The target was a bacterial DUF2505 domain-containing protein.

Target sequence: MPDFRVEHRFDCSEDTYWGRLFFDEEYNRRLFLEYLKFSVFREVKREERDGKVHRVVEAAPPVGDLPGPLKAVVGEGIGYEERGVFDPNRKAYSVEVVPNRLADKIHVRLELSTRPDGPDHCIRVAQGSVSAKIFGVGGLLEKRLIADLEKSYSKSAVFTNRFVAEKGLR

Starting minibinder: HLTPREEAIYELIEFMILLGFKEEEALETGNEALLRAVLETREKLLGIRAEVRRAGDDAEANRRLYGEMEALRREFMRRVAEAEAQ

Backbone model:
Amino acid sequence: MPDFRVEHRFDCSEDTYWGRLFFDEEYNRRLFLEYLKFSVFREVKREERDGKVHRVVEAAPPVGDLPGPLKAVVGEGIGYEERGVFDPNRKAYSVEVVPNRLADKIHVRLELSTRPDGPDHCIRVAQGSVSAKIFGVGGLLEKRLIADLEKSYSKSAVFTNRFVAEKGLR
Amino acid sequence: HLTPREEAIYELIEFMILLGFKEEEALETGNEALLRAVLETREKLLGIRAEVRRAGDDAEANRRLYGEMEALRREFMRRVAEAEAQ
Repeated sequence: MPDFRVEHRFDCSEDTYWGRLFFDEEYNRRLFLEYLKFSVFREVKREERDGKVHRVVEAAPPVGDLPGPLKAVVGEGIGYEERGVFDPNRKAYSVEVVPNRLADKIHVRLELSTRPDGPDHCIRVAQGSVSAKIFGVGGLLEKRLIADLEKSYSKSAVFTNRFVAEKGLR
Repeated sequence: HLTPREEAIYELIEFMILLGFKEEEALETGNEALLRAVLETREKLLGIRAEVRRAGDDAEANRRLYGEMEALRREFMRRVAEAEAQ
């Protein structure tokens, strides 16, 4: 059963992360398009329902960060939607990742949550599951996608701490 | 339930992923026969990809191209078995 869980310490409070960064246009643009070099990162929809924030994002990672075997399919327009729900009472954002190709064979579910680490810091927990039902190589693809997700979350933590320092946020 | 175009595109993508993993294996192990099989198969598959792109939603064309890819994949797997038996 492939799954993963990583934790990173942020130099800002939980309230700053969720209230000032996670949904902020500048933060997302600079993180995804400029730092992570995504070719697409676009909020398609956002709405509040029953105290929760529902968001849909269209995304496409850079070719260089794709698992090697996936680089060969770049010309087919590989990308995905993130369908997320933020629950402020849980301080958690749950995501279903829906690829634009092979959605019936590739299933990715993620959850980002935080816990406090003093008044000016928090721990961001990223965890999820990856299933890929591809011609006898699904397990290899799952492992590669998990490794890339873990790397992406580590990179995002580096950027986030630079960003909060730059903006003087706590 | 996939349309004929979606089935062709899915087979194309899955096959390209398979070739990518076999290419990595060939390079890591220095298996020249496997690498040759991968490169020759990819060349043929890219030709089929061009036809899939031109076919649009033409159901008969996409079903034919799907069949061509299945046949190519069977041939590729036979070559893989031979190359790995070395």

All structures and binding effects here are computed estimates, and only experiments could confirm them.

Trial 1 swapped E to Y at position 11, in the binder's first helix, where E11 had no steady contact with the target. The variant's predicted interaction gained strength over the starting design, so it became the parent sequence. Y11 rested against the target's F135, while binder I17 picked up target I134 and binder L18 picked up F135. The aromatic ring probably helped cover this hydrophobic loop in a way glutamate could not.

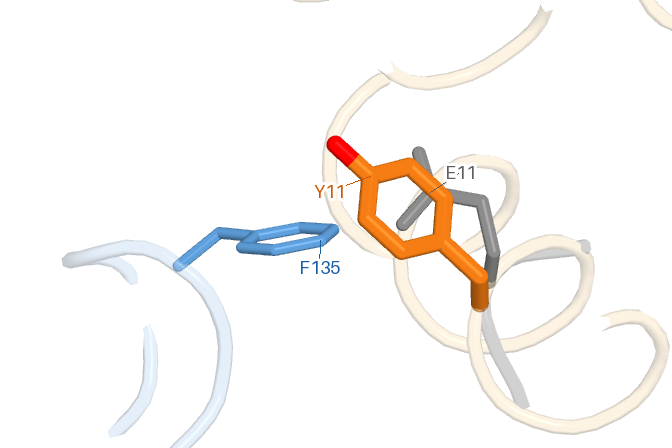
E to Y at position 11 beside F135, with the old side chain in gray, the new one in orange and target residues in blue. These views use one predicted model apiece and draw its polar contacts as dashes; a bond that most other predictions lack is treated as absent in the text.

Trial 2 swapped F to W at position 15, where the binder's ring only grazed target F135. Predicted binding came out weaker than for the parent sequence, so F15 stayed. W15 hardly reached F135 either, and the contacts don't explain the loss.

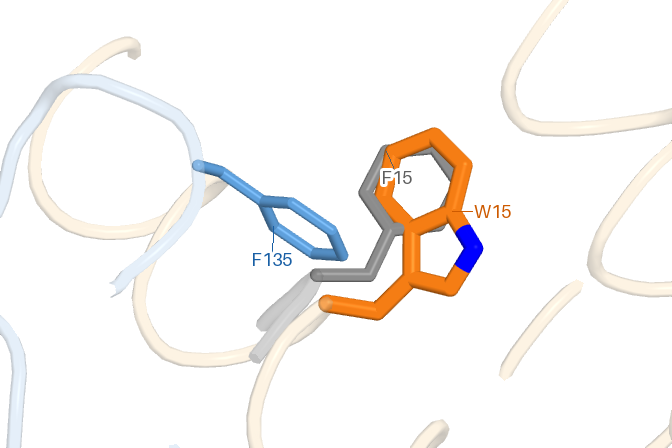
F to W at position 15, with target F135.

Trial 3 swapped Y to D at position 10, replacing a ring that lay against target R101 and L102. The design ended up a stronger binder in the prediction and became the parent sequence. D10 kept the L102 contact and formed a salt bridge with R101. That charge pairing likely outweighed both the loss of the ring and any repulsion from the target's nearby D104.

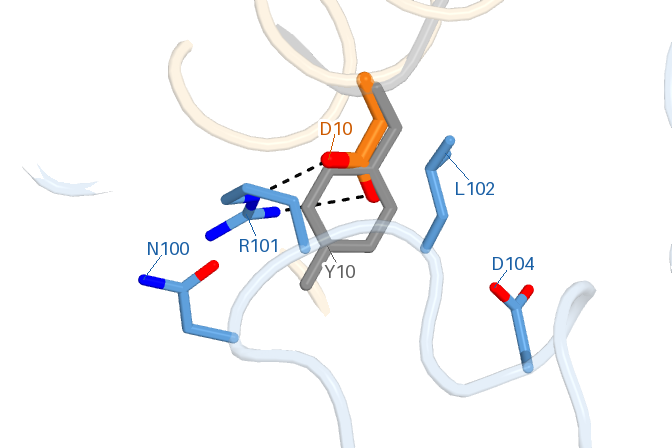
Y to D at position 10, with target N100, R101, L102 and D104.

Trial 4 swapped F to L at position 21. The binder's F21 sat among target P69, V137, L140, L141 and R144. The modelled interaction lost strength against the parent sequence, and the swap was dropped. L21 no longer reached L141 or R144, and among smaller shifts, binder I17 lost target I134. Leucine probably filled this largely hydrophobic site less completely than the flat ring.

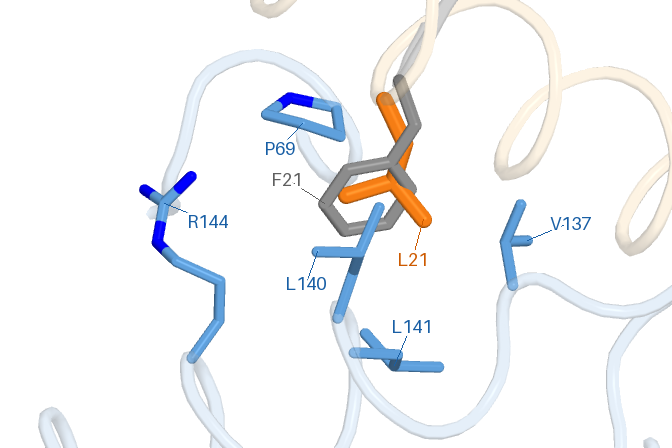
F to L at position 21, with target P69, V137, L140, L141 and R144.

Trial 5 swapped E to F at position 14. The binder's E14 touched target L102, I134 and F135 and made a salt bridge with target K105. Computed binding came out far weaker than for the parent sequence, which was kept. F14 met F135, G136 and V137 instead. Binder Y11 and L18 both lost F135, and binder F21 lost target R144. The ring was probably too bulky here and disturbed the fit of its neighbors.

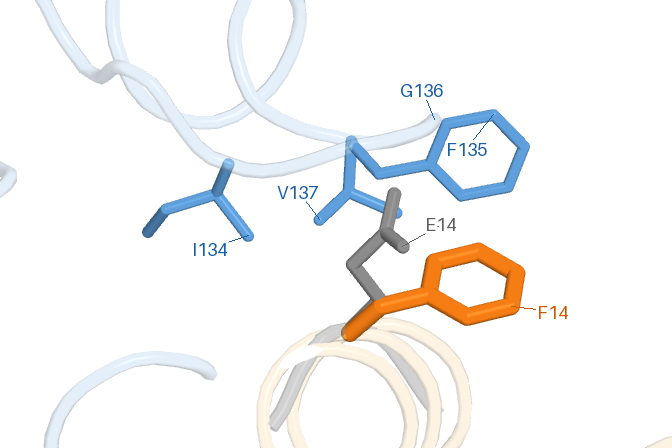
E to F at position 14, with the old binder laid onto the new pose and target I134, F135, G136 and V137 drawn.

Trial 6 swapped E to H at position 14, again replacing the partner of target K105. The design ended up a weaker predicted binder, so E14 stayed. H14 touched target K105, I134 and F135 and hydrogen-bonded to the F135 backbone, but it lost the salt bridge and L102, while binder I17 lost I134. Even this smaller ring may have crowded the site.

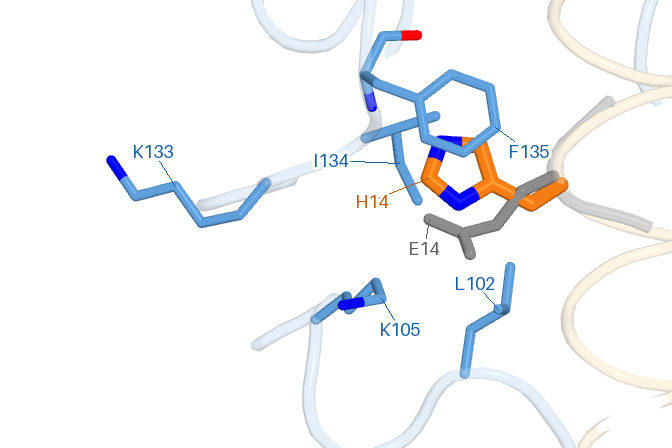
E to H at position 14, with target L102, K105, K133, I134 and F135.

Trial 7 swapped L to V at position 18, where the binder leaned on target F135. The predicted interaction held about the strength of the parent sequence, and the swap was not adopted. V18 still touched F135. Binder F15 gained that contact too, and binder D10 and E14 gained hydrogen bonds to the target's backbone, while binder I17 lost target I134. These changes may have roughly cancelled.

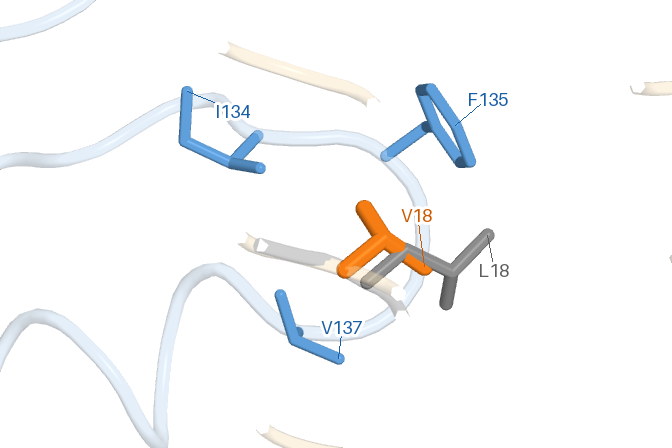
L to V at position 18, with target I134, F135 and V137.

Trial 8 swapped F to W at position 21, in the site formed by target P69, V137, L140, L141 and R144. Modelled binding came out far weaker than for the parent sequence, so F21 stayed. W21 touched the same residues, so the contacts alone give no explanation. Taken with the leucine result, this suggested a site that suited phenylalanine's particular size and shape.

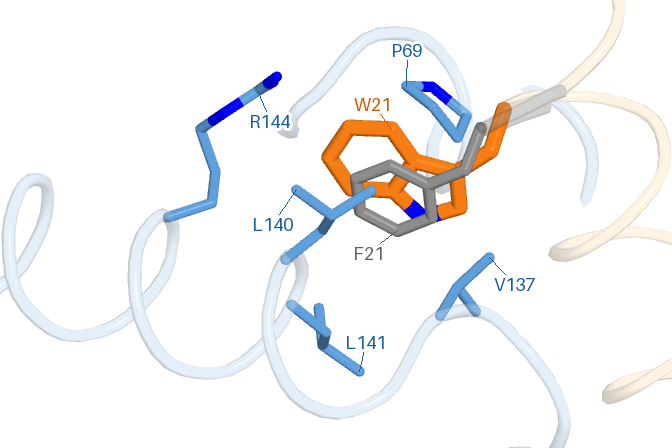
F to W at position 21, with target P69, V137, L140, L141 and R144.

Trial 9 swapped M to I at position 16, where the binder covered target A72 and V73. The variant was predicted to bind much like the parent sequence and was set aside. I16 kept both contacts, suggesting that these small nonpolar residues accepted a branched partner as readily as a flexible one.

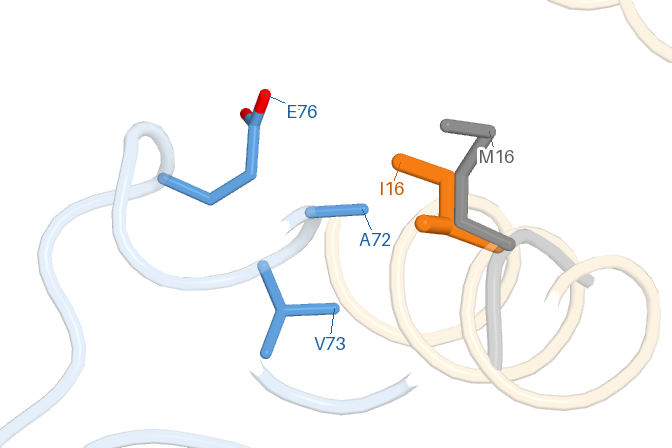
M to I at position 16, with target A72, V73 and E76.

Trial 10 swapped E to A at position 6, near the start of the binder's first helix, where E6 lay against target R101. The computed interaction kept about the same strength, leaving the parent sequence unchanged. A6 only brushed R101, and binder D10 gained a hydrogen bond to the backbone of target L102. The glutamate apparently contributed little, perhaps because D10 already paired with the arginine.

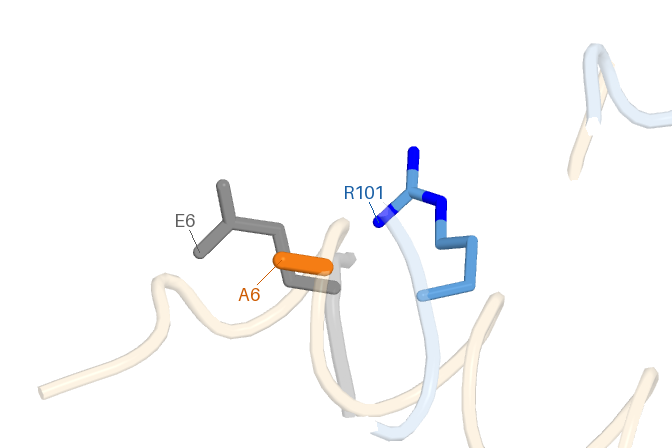
E to A at position 6, with target R101.

Trial 11 swapped E to W at position 6, again next to target R101. Predicted binding came out about equal to the parent sequence, so E6 stayed. W6 lay against R101 with no other contact changes. With acidic, small and aromatic residues all faring alike, this position seemed peripheral.

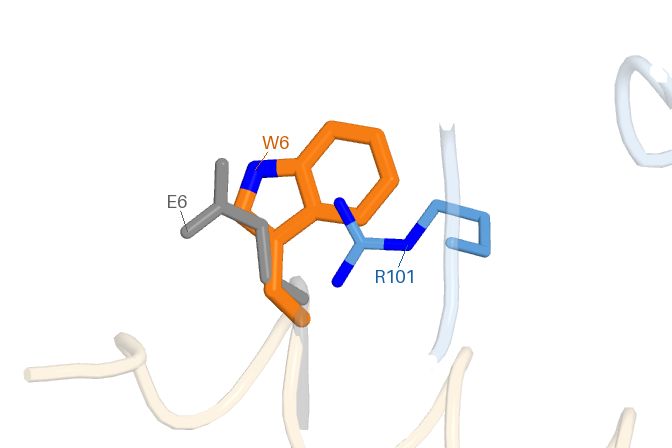
E to W at position 6, with target R101.

Trial 12 swapped M to F at position 16, over target A72 and V73. In the model, the design ended up binding much like the parent sequence, and M16 was retained. F16 touched the same residues, and binder E6 gained a backbone hydrogen bond with target R101. The patch was probably open enough to admit a ring without rewarding it.

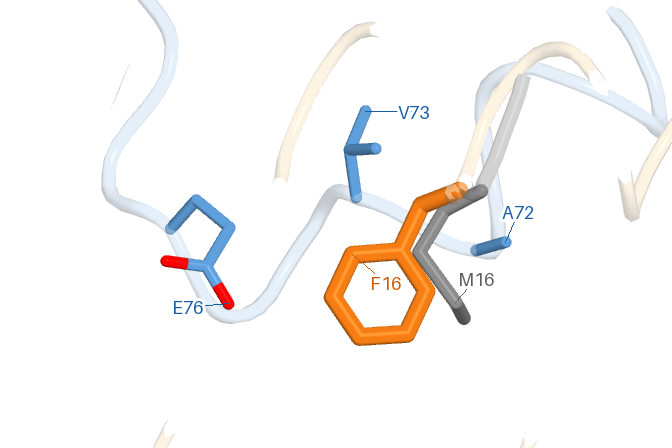
M to F at position 16, with target A72, V73 and E76.

Trial 13 swapped E to A at position 14, removing the side chain that bridged to target K105 and touched L102, I134 and F135. The predicted interaction gained strength, and this variant became the parent sequence. A14 lost K105 but kept the hydrophobic contacts, and binder D10 gained a hydrogen bond to the L102 backbone. Alanine favors helices and probably fitted this tight spot without burying a charge. In hindsight, bulk explained the F and H results better than the missing salt bridge did.

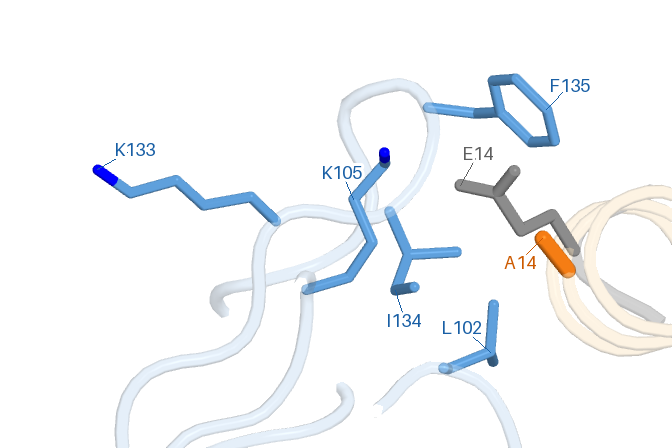
E to A at position 14, with target L102, K105, K133, I134 and F135.

Trial 14 swapped L to I at position 18, where the binder now touched target F135 and V137. Computed binding came out weaker than for the parent sequence, so L18 stayed. I18 touched target I134 instead, binder Y11 lost F135, and binder A14 lost both I134 and F135. Isoleucine's shape may have unsettled this loop. Branching near the backbone was not a sufficient explanation, since valine had been tolerated, though with E14 still present.

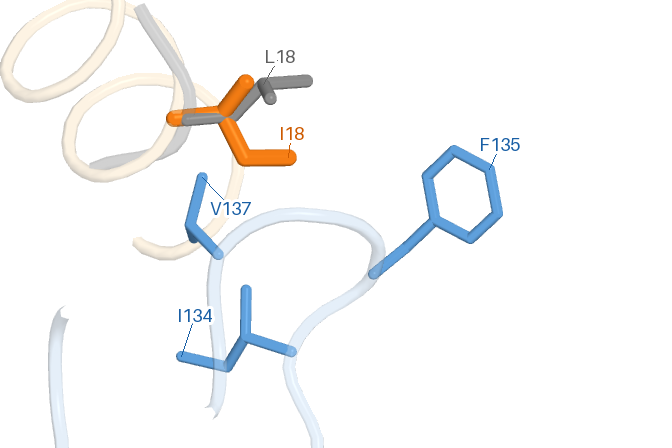
L to I at position 18, with target I134, F135 and V137.

Trial 15 swapped D to G at position 10. The binder's D10 had a salt bridge with target R101 and both touched and hydrogen-bonded to L102. The design ended up a far weaker predicted binder, and D10 was kept. G10 scarcely met L102. Binder I9 picked up R101, but binder A14 lost L102 and binder M16 lost target A72. Glycine offered neither aspartate's charge nor tyrosine's surface, and it may also have loosened the helix.

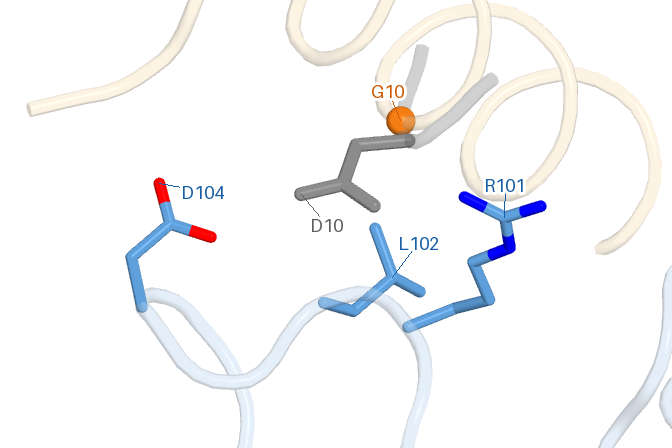
D to G at position 10, with target R101, L102 and D104.

Trial 16 swapped I to V at position 13, where the binder touched target V73, E76, I78 and R101. The modelled interaction held about the strength of the parent sequence, so I13 stayed. V13 kept V73 and E76 and traded I78 and R101 for L102, while binder I9 reached R101, possibly compensating for the shorter side chain.

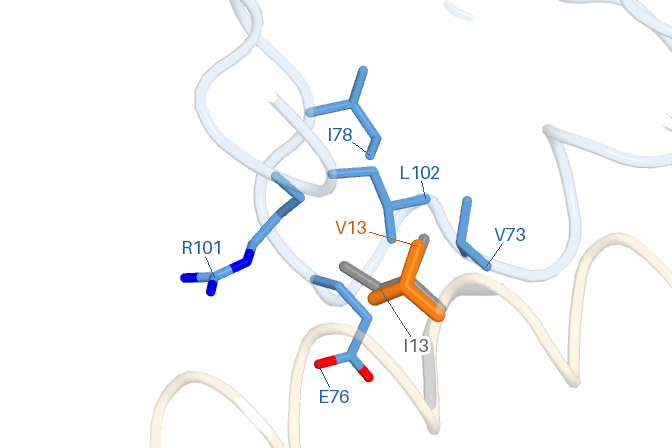
I to V at position 13, with target V73, E76, I78, R101 and L102.

The best design carried Y to D at position 10, E to Y at position 11 and E to A at position 14. Its predicted binding was far stronger than the starting design's, with a confidently modelled interface.

Final sequence: HLTPREEAIDYLIAFMILLGFKEEEALETGNEALLRAVLETREKLLGIRAEVRRAGDDAEANRRLYGEMEALRREFMRRVAEAEAQ

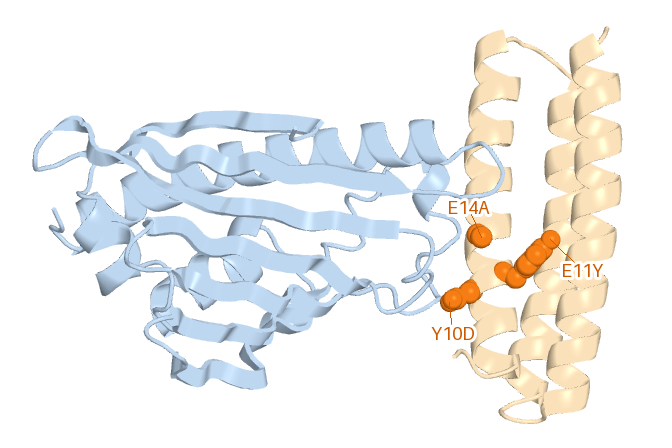
The whole final complex, with the target in pale blue, the binder in pale orange and side chains that differ from the start as orange spheres.

For this target, the predictions favored a helix with an acid at one end of a hydrophobic face. That meant aspartate at binder position 10 against target R101, tyrosine at 11 against F135, a small residue at 14 beside L102, I134 and F135, and phenylalanine at 21 against P69, V137, L140, L141 and R144. Binder positions 13, 16 and 18 accepted some nonpolar alternatives, and position 6 tolerated both residues tried.

Other contacts were present but never varied: binder I17 with target L70 and I134, binder R73 with target F135, and salt bridges from binder E24 to target R144 and from binder R49 and R53 to target E76. The predictions argued against glycine at binder position 10, rings at 14, tryptophan at 15, isoleucine at 18, and either leucine or tryptophan at 21.